An arginine in a surface loop, flanked in sequence by a serine and a second arginine, sits amid the binding site on the target, Integration host factor-like helix-two turn-helix domain-containing protein. The binder is an antibody Fv. All structures and outcomes described here come from computation, and none has been measured.

Target sequence: MVLKDLSDEDRAKARAKALEARTRRASIKNEFATGNLTISQILELVPSDEAVGRLRVGELLEALPGVGTVRASTIMHKLGISESRRMRGLGRKQKNALTEYFSTDSKSNSRAR

Starting design: VH: EVQLVQSGAEVKKPGASVKVSCKASGYTLTDDYMYWVRQAPGQGLEWIGEIRTDSGTTNFNEKFKSRATLTVDTSTSTAYLELSSLRSEDTAVYYCARGDRFEYWGQGTLVTVSS VL: DIQMTQSPSSLSASVGDRVTITCKASQNIKKYLAWFQQKPGKAPKGLIRSASILQSGVPSRFSGSGSGTDFTLTISSLQPEDFATYYCQQKEDDPYTFGQGTKVEIK

Backbone model:
């Protein structure tokens, strides 16, 4: 019987978890960019998904077609969200503001932004 | 103006606990973080952790996670840091700071741990 | 943990001097770097956030630059009230670590 070094096993587990988190965040950004996930759906993931919780709001917005650094910053300023804020750090009012901002683009609301 | 006023200096023995308060005035606690940072005498600054003021959700520097507790009492606009199992190396000035921008700081609370 | 290394550890300068302090991160922290000023017996005060954004009420003689791993705080014309210790802090990843500080003293 060969006993494995618990320190080596712990390091391997940590590396796998880090890769999994990076992959998860990239997937979420892509699904947001393509319209497969809404901002509301992503917000609902935060309590149970550590990787999503650590995603920066500005980086998520920048995943959208036509939204670069300047436009993401403008949106976040309008919504009262600081440039370094992570999804897990959004308060109730900020979550509502984000959801409302993106809901004004729905087909059921024909008004321009 | 926004002010963060902390509780007074404390002297503790090794193994004890300390609870430092940080009262906000000039505004109500809102959708923001309260941060806790410490500075040992003659040393630099060390981030302890953070608490989201609307939900009480916390995140800690792993170094402190087993011994530190952060809470907020919204009715009194007061945040608290409790640090247990104190050691001599916990002697420091403990600061609260508001927001992602760290734009408002409390005056600091000296905690001295000695036998 | 991300280590932050400041240079120099201390410096002496005269009123009116241009002062440059550097901060180096052990890994890429993008723009998530802040600068703080601390005077003896006082709490730190935020000067710069996101590498280059001046905090409200901070004099325009203070500026920050850099991204990635190498960052600079510049005081274009040192004033008597600027003699203090300066700290950088990264906010890319927790724990949000500080540099060891740079003490700026009167020559």
């Amino acid at each position: 019987m060969v006993l494995k070094d618990l320190s080596d096993e712990d390091r391997a587990k940590a590396r796998a978890k880090a890769l999994e988190a990076r992959t998860r965040r990239a997937s979420i950004k892509n699904e947001f960019a393509t319209g497969n996930l809404t901002i509301s759906q992503i917000l609902e993931l935060v309590p149970s998904d550590e990787a999503v919780g650590r995603l920066r709001v500005g980086e998520l917005l920048e995943a959208l077609p036509g939204v670069g650094t300047v436009r993401a910053s403008t949106i976040m300023h309008k919504l009262g969200i600081s440039e370094s804020r992570r999804m897990r750090g959004l308060g109730r009012k900020q979550k509502n503001a984000l959801t409302e901002y993106f809901s004004t683009d729905s087909k059921s609301n024909s008004r321009a932004r | 103006e926004v002010q963060l006023v902390q509780s007074g200096a404390e002297v503790k023995k090794p193994g004890a606990s300390v609870k430092v308060s940080c009262k906000a005035s000039g505004y109500t606690l809102t959708d923001d973080y309260m941060y806790w940072v410490r500075q040992a005498p003659g040393q630099g600054l060390e981030w302890i952790g953070e608490i989201r003021t609307d939900s009480g959700t916390t995140n800690f520097n792993e170094k402190f996670k087993s011994r530190a507790t952060l809470t907020v009492d919204t009715s009194t606009s007061t945040a608290y840091l409790e640090l247990s199992s104190l050691r001599s190396e916990d002697t420091a000035v403990y600061y609260c700071a508001r927001g992602d921008r760290f734009e408002y700081w409390g005056q600091g609370t000296l905690v001295t741990v000695s036998s | 943990d991300i280590q932050m290394t400041q240079s120099p550890s201390s410096l002496s300068a005269s009123v009116g001097d241009r002062v440059t302090i550097t901060c180096k991160a052990s890994q890429n922290i993008k723009k998530y770097l802040a600068w703080f000023q601390q005077k003896p017996g006082k709490a730190p005060k935020g000067l710069i956030r996101s590498a280059s954004i001046l905090q409200s009420g901070v004099p325009s003689r203070f500026s920050g630059s850099g991204s990635g791993t190498d960052f600079t705080l510049t005081i274009s014309s040192l004033q008597p009230e600027d003699f203090a210790t300066y700290y950088c802090q990264q906010k890319e990843d927790d724990p949000y670590t500080f540099g060891q500080g740079t003490k700026v003293e009167i020559k």

Numbering is sequential along each chain. Binder residues are marked VH or VL, and unmarked residues belong to the target. That loop arginine, Arg85, starts out in salt bridges with VH Asp32 and VH Asp100, while an acidic stretch of CDR-L3 meets Arg54, Arg56 and Arg88. Each design is built from and compared with the current lead, initially the starting design.

What does VL p.Lys91Leu do in CDR-L3? It brings a predicted loss. The lysine hydrogen-bonds to Arg56 through its backbone, and the edited binder cannot be placed reliably on the target. Leucine has the same backbone, so that contact does not explain the result.

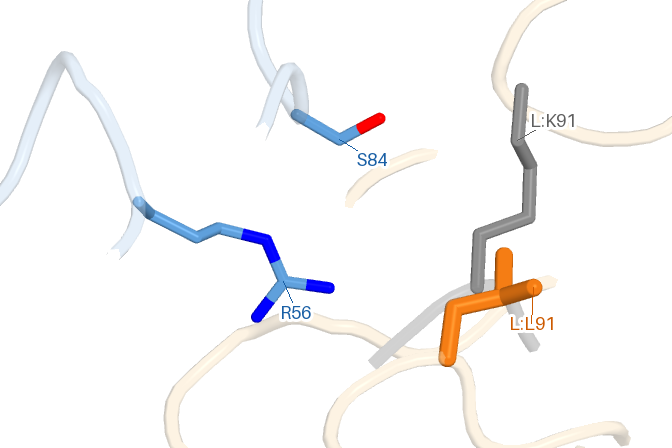
VL p.Lys91Leu, with the old side chain in gray, the new one in orange, and target Arg56 and Ser84 in blue. Each close-up shows one of several predicted models, with close polar atoms joined by dashes; the discussion ignores those that don't recur across predictions.

How does VH p.Asp31Met fare in CDR-H1? The result is a predicted loss. Aspartate rests against Gly91 and Gln94 and hydrogen-bonds to the backbone of Lys93 and Gln94. Methionine leaves the binding arrangement uncertain, perhaps because its greasy side chain is a poor partner for backbone amides.

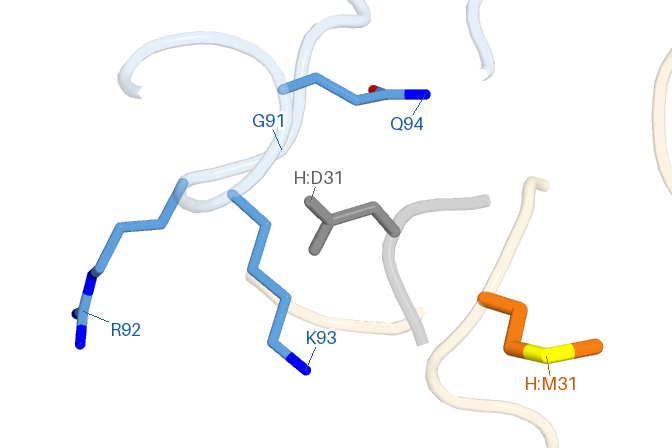
VH p.Asp31Met beside target Gly91, Arg92, Lys93 and Gln94.

What if VH p.Arg101Asn in CDR-H3 joins VL p.Glu92Tyr and VL p.Asp94Asn in CDR-L3? Together they give a predicted loss. VH Arg101 only grazes Ser82, but VL Glu92 forms a salt bridge with Arg56, as VL Asp94 does with Arg54 and Arg88. No dependable complex emerges afterward. Removing the acids is a plausible cause, though no edit is isolated.

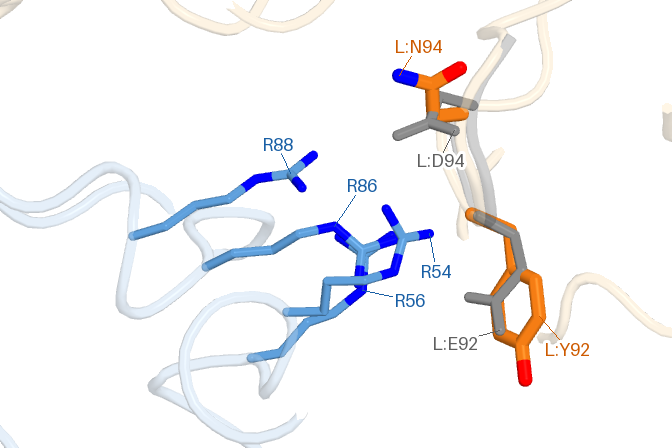
VL p.Glu92Tyr and VL p.Asp94Asn, overlaid on the earlier pose, with target Arg54, Arg56, Arg86 and Arg88.

Does the small, polar side chain of VH p.Asp31Ser suit CDR-H1? This design shows a predicted loss. Its placement is uncertain, but a short, neutral hydroxyl may be unable to replace the carboxylate against the backbone of Lys93 and Gln94.

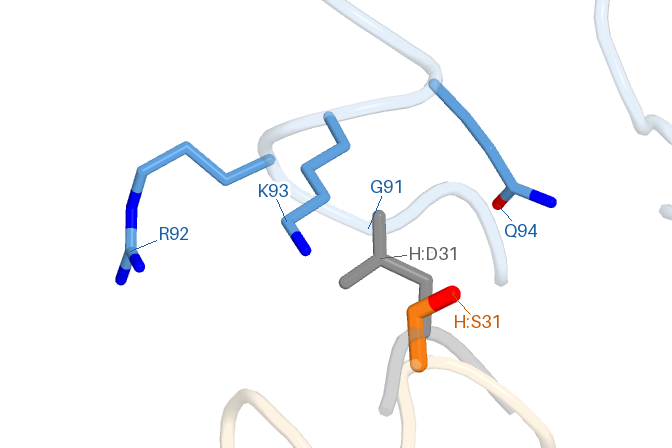
VH p.Asp31Ser, overlaid on the earlier pose, with target Gly91 through Gln94.

What follows from VH p.Asp54Leu in CDR-H2? A large predicted loss follows. Aspartate hydrogen-bonds to the backbone of Arg92, whereas the leucine design finds no convincing fit. A hydrocarbon side chain offers neither hydrogen bonds nor negative charge, which probably matters beside this basic stretch.

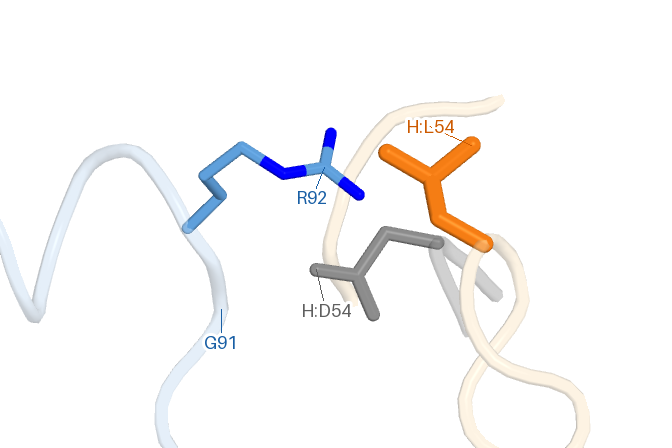
VH p.Asp54Leu, overlaid on the earlier pose, with target Gly91 and Arg92.

How do VH p.Arg52Gln in CDR-H2, VL p.Tyr32Phe in CDR-L1 and VL p.Glu92Tyr work together? They amount to a predicted loss. The glutamine bonds to the backbone of Arg88 as well as Leu90, and the phenylalanine preserves packing against Arg56 and Ser84. VL Tyr92 keeps the backbone bonds but trades the Arg56 salt bridge for packing. Bridges to Glu59 and Glu83 also vanish, and these losses may outweigh new contacts with Arg92 and Lys95.

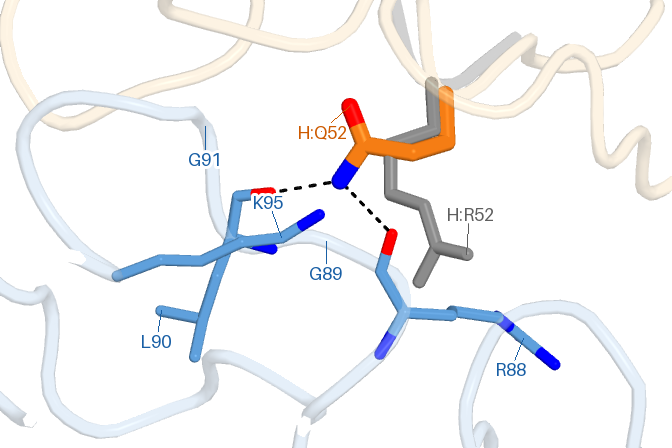
VH p.Arg52Gln, the old binder overlaid on the new pose, with target Arg88 through Gly91 and Lys95.

What comes of lengthening a CDR-H1 side chain with VH p.Asp31Glu? It yields a predicted gain and becomes the current lead. Glutamate retains the bonds to the backbone of Lys93 and Gln94, adds one to that of Arg92 and lies against Lys93, while its own backbone bonds to Arg85. Keeping the carboxylate seems to be what sets it apart from methionine and serine.

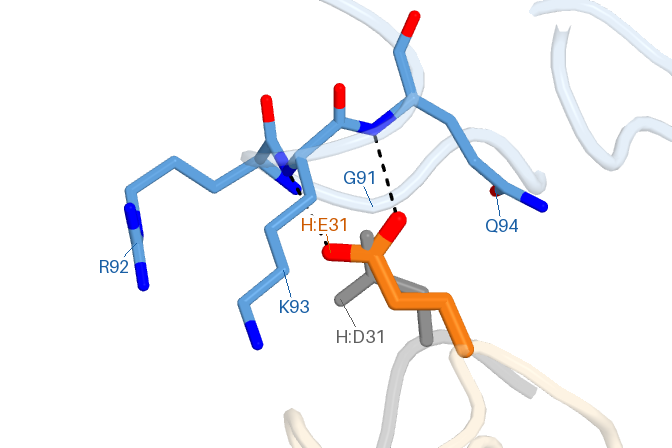
VH p.Asp31Glu beside target Gly91 through Gln94.

Is there a place in CDR-H2 for the ring of VH p.Arg52Tyr? A predicted gain makes this the current lead. In the preceding lead, the arginine bonds to the Gly89 backbone but sits near Arg85, another positive charge. Tyrosine lies against Arg88 and Gly89 and hydrogen-bonds to Arg88, which also gains a salt bridge with VH Glu50. Less repulsion and added packing probably compensate for several contacts that VH Glu31 gives up.

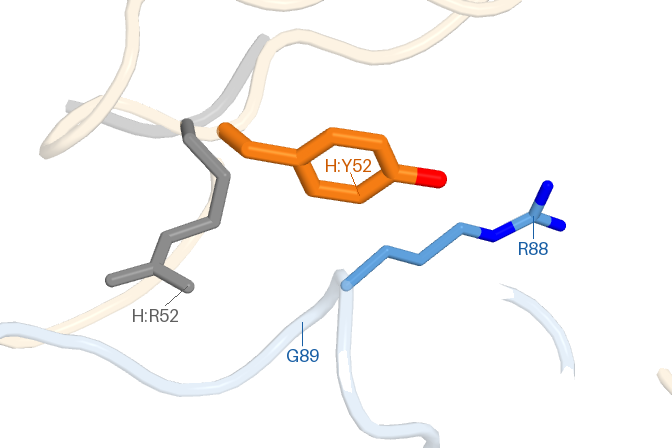
VH p.Arg52Tyr, the old binder overlaid on the new pose, with target Arg88 and Gly89.

What happens to the design with VL p.Pro95Thr in CDR-L3? It takes a predicted loss. Neither residue touches the target consistently, yet the binder shifts. Arg85 exchanges VH Asp32 for other partners, and VH Thr30 loses a backbone bond to Arg92. Proline's rigidity may help hold the loop in shape.

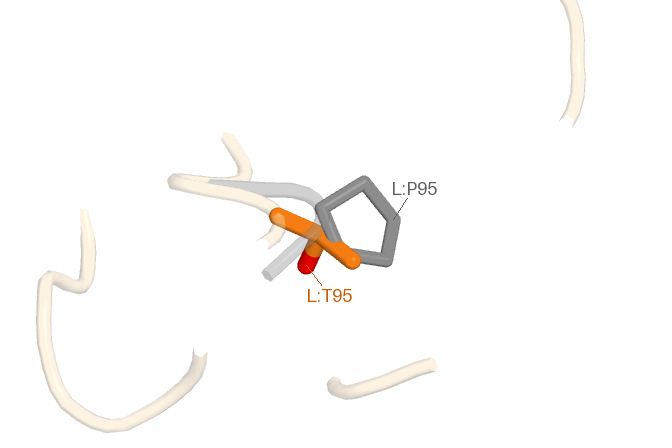
VL p.Pro95Thr, the old binder overlaid on the new pose, with no target residue near enough to draw.

How about another longer acid in CDR-H1, VH p.Asp32Glu? Here the answer is a predicted loss. Both acids pair with Arg85, but neighboring VH Tyr33 no longer rests on Gly89. The extra methylene may disturb the local fit.

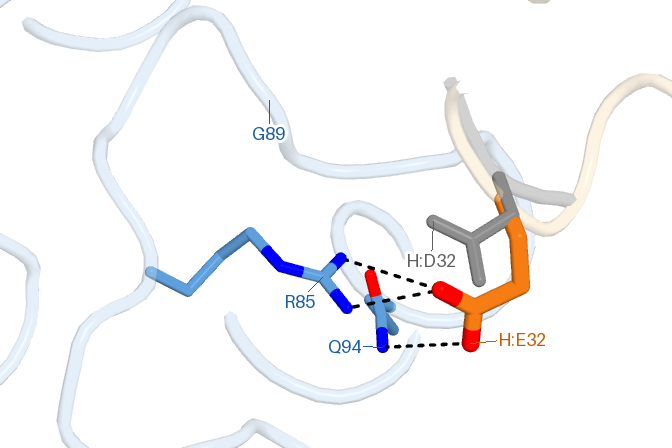
VH p.Asp32Glu beside target Arg85, Gly89 and Gln94.

What does reversing a CDR-H3 charge with VH p.Arg101Glu produce? It produces a large predicted loss. The arginine has no persistent contact, and glutamate adds a hydrogen bond to Ser84. Although other contacts also form, VH Tyr52 loses its bond to Arg88, VH Thr30 its bond to Arg92, and VH Tyr33 its packing against Arg85. The rearrangement apparently costs more than it returns.

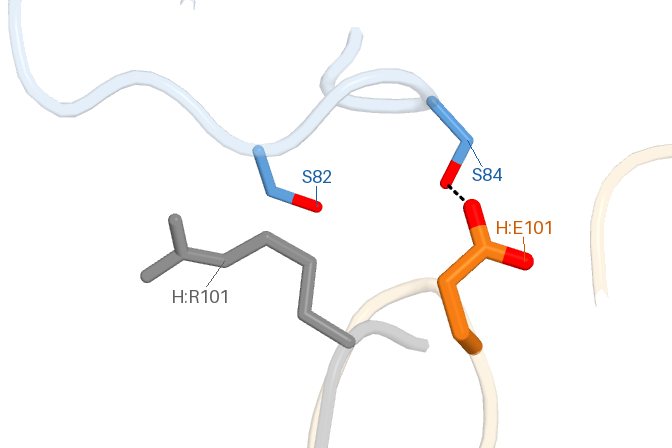
VH p.Arg101Glu, the old binder overlaid on the new pose, with target Ser82 and Ser84.

Where do VH p.Asp100Ser in CDR-H3, VL p.Lys31Asp in CDR-L1 and VL p.Tyr96Met in CDR-L3 take the design? They end in a large predicted loss. Beforehand, VH Asp100 engages Ser84 and Arg85, VL Lys31 brushes Glu83, and VL Tyr96 hydrogen-bonds to Arg88. Afterward the complex is too uncertain to read. Removing the Arg85 salt bridge is a likely contributor, but the edits cannot be separated.

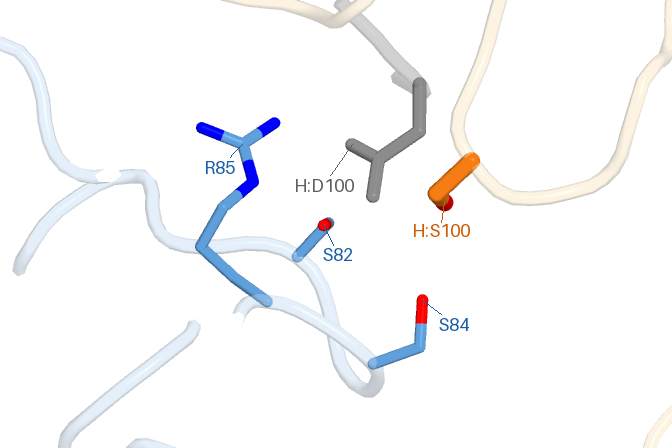
VH p.Asp100Ser beside target Ser82, Ser84 and Arg85.

How does CDR-L1 respond to VL p.Tyr32Lys? The predicted loss is large. The tyrosine ring lies against Arg56 and Ser84, and with lysine no reliable arrangement appears. The edit removes a flat packing surface and probably puts a positive charge beside Arg56.

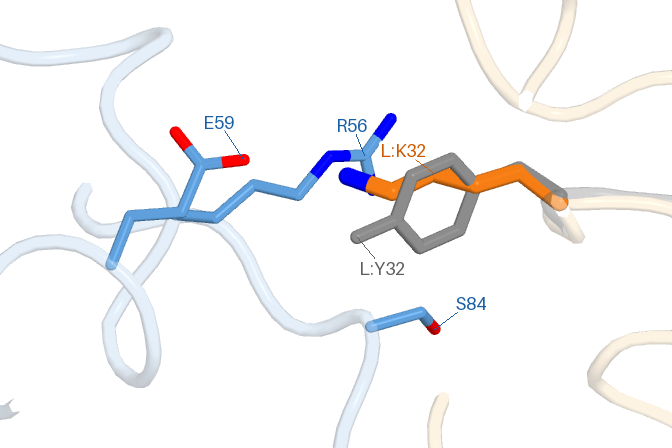
VL p.Tyr32Lys, overlaid on the earlier pose, with target Arg56, Glu59 and Ser84.

What is the combined effect of VH p.Arg101Lys, VL p.Lys91Val and VL p.Asp93Glu in the two CDR3 loops? It is a predicted loss. VH position 101 still lacks a lasting contact, and the valine adds a backbone bond to Arg86. However, VL Glu93 drops the Arg54 salt bridge, and VL Asp94 loses its bridge to Arg88. This suggests that the acids need suitable geometry as well as charge.

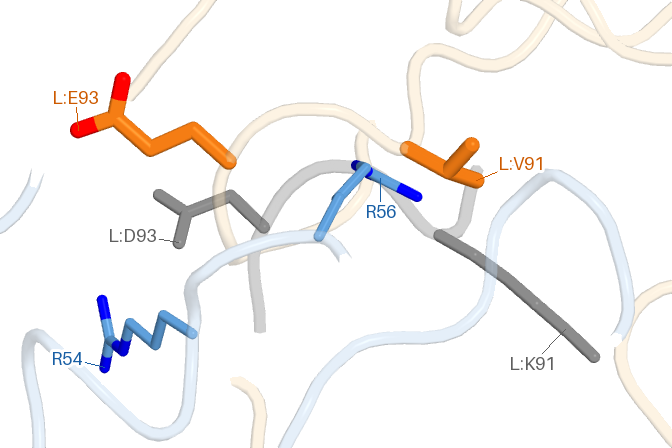
VL p.Lys91Val and VL p.Asp93Glu beside target Arg54 and Arg56.

What results when VH p.Glu31Asp accompanies VL p.Lys91Leu and VL p.Tyr96Pro? There is a large predicted gain, and all three pass into the current lead. The restored aspartate keeps the packing against Lys93 and bonds to its backbone. VL Leu91 makes backbone bonds to Arg86 as well as Arg56, while the proline gives up tyrosine's bond to Arg88. Elsewhere, VH Thr30 settles against Arg92 and VH Thr57 against Pro47.

Proline may reshape CDR-L3 in a way that accommodates leucine, but no single edit can take the credit. The same leucine gives a predicted loss in the starting design, so its surroundings appear to matter.

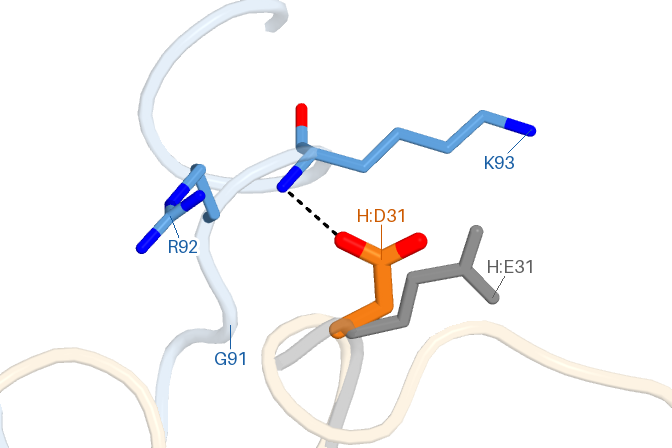
VH p.Glu31Asp beside target Gly91, Arg92 and Lys93.

What difference does VL p.Lys31His make in CDR-L1? It registers as a predicted loss. Lysine only skims Glu83, histidine has no regular partner, and VL Glu92 gains a backbone bond to Arg56. These contacts leave the outcome unexplained.

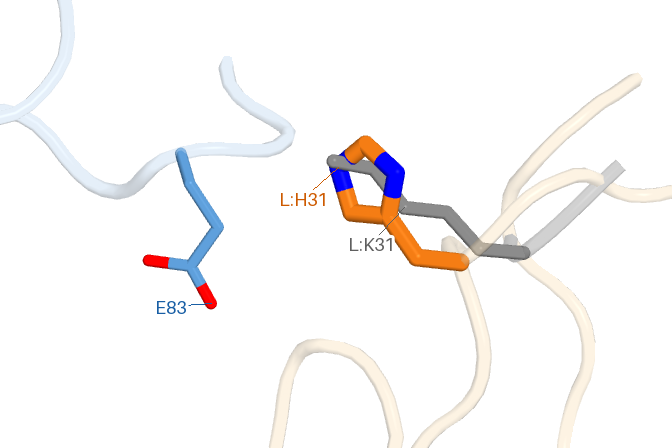
VL p.Lys31His beside target Glu83.

How does a design fare with VH p.Thr30Trp in CDR-H1, VL p.Tyr32Glu in CDR-L1 and VL p.Ile53Arg in CDR-L2? It suffers a large predicted loss. All three original residues supply packing: threonine against Arg92, tyrosine against Arg56 and Ser84, and isoleucine against Glu83. The edited binder has no trustworthy placement. The new charges look complementary, but may not make up for the altered shapes.

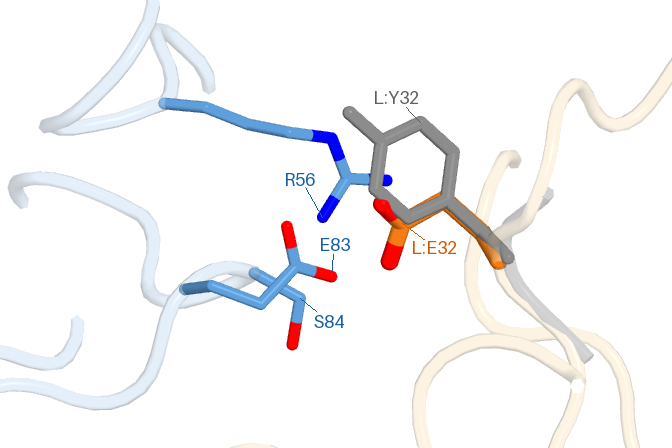
VL p.Tyr32Glu, overlaid on the earlier pose, with target Arg56, Glu83 and Ser84.

The best design overall carries VH p.Arg52Tyr, VL p.Lys91Leu and VL p.Tyr96Pro, with VH position 31 back at aspartate. It shows a large predicted gain over the start, and its interface is modelled with confidence.

Final design: VH: EVQLVQSGAEVKKPGASVKVSCKASGYTLTDDYMYWVRQAPGQGLEWIGEIYTDSGTTNFNEKFKSRATLTVDTSTSTAYLELSSLRSEDTAVYYCARGDRFEYWGQGTLVTVSS VL: DIQMTQSPSSLSASVGDRVTITCKASQNIKKYLAWFQQKPGKAPKGLIRSASILQSGVPSRFSGSGSGTDFTLTISSLQPEDFATYYCQQLEDDPPTFGQGTKVEIK

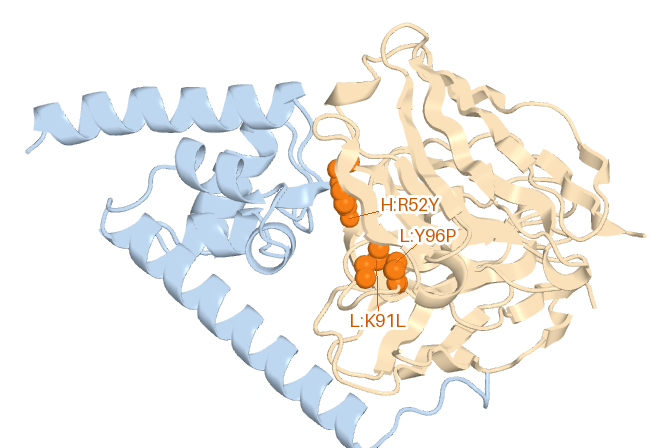
The final complex, with the target in pale blue, the binder in pale orange and side chains that differ from the start as orange spheres.

Against this target, the predictions favor carefully placed acids. VH Asp32 and VH Asp100 hold Arg85, VH Asp54 pairs with Arg92 and Lys95, and VL Glu92, VL Asp93 and VL Asp94 cover Arg54, Arg56 and Arg88. VH position 31 does best with an acid near the Lys93 backbone, either aspartate or glutamate depending on context.

They also favor aromatic rings against arginines, with VH Tyr52 on Arg88 and VL Tyr32 on Arg56. In CDR-L3, they favor keeping VL Pro95 and introducing VL Leu91 together with VL Pro96.

The predictions argue against replacing interface acids with neutral residues, lengthening VH Asp32, or putting positive side chains where those rings sit. Extra negative charge is no guarantee either: as VH Glu101 suggests, a new contact is worth little if it unsettles the rest of the interface.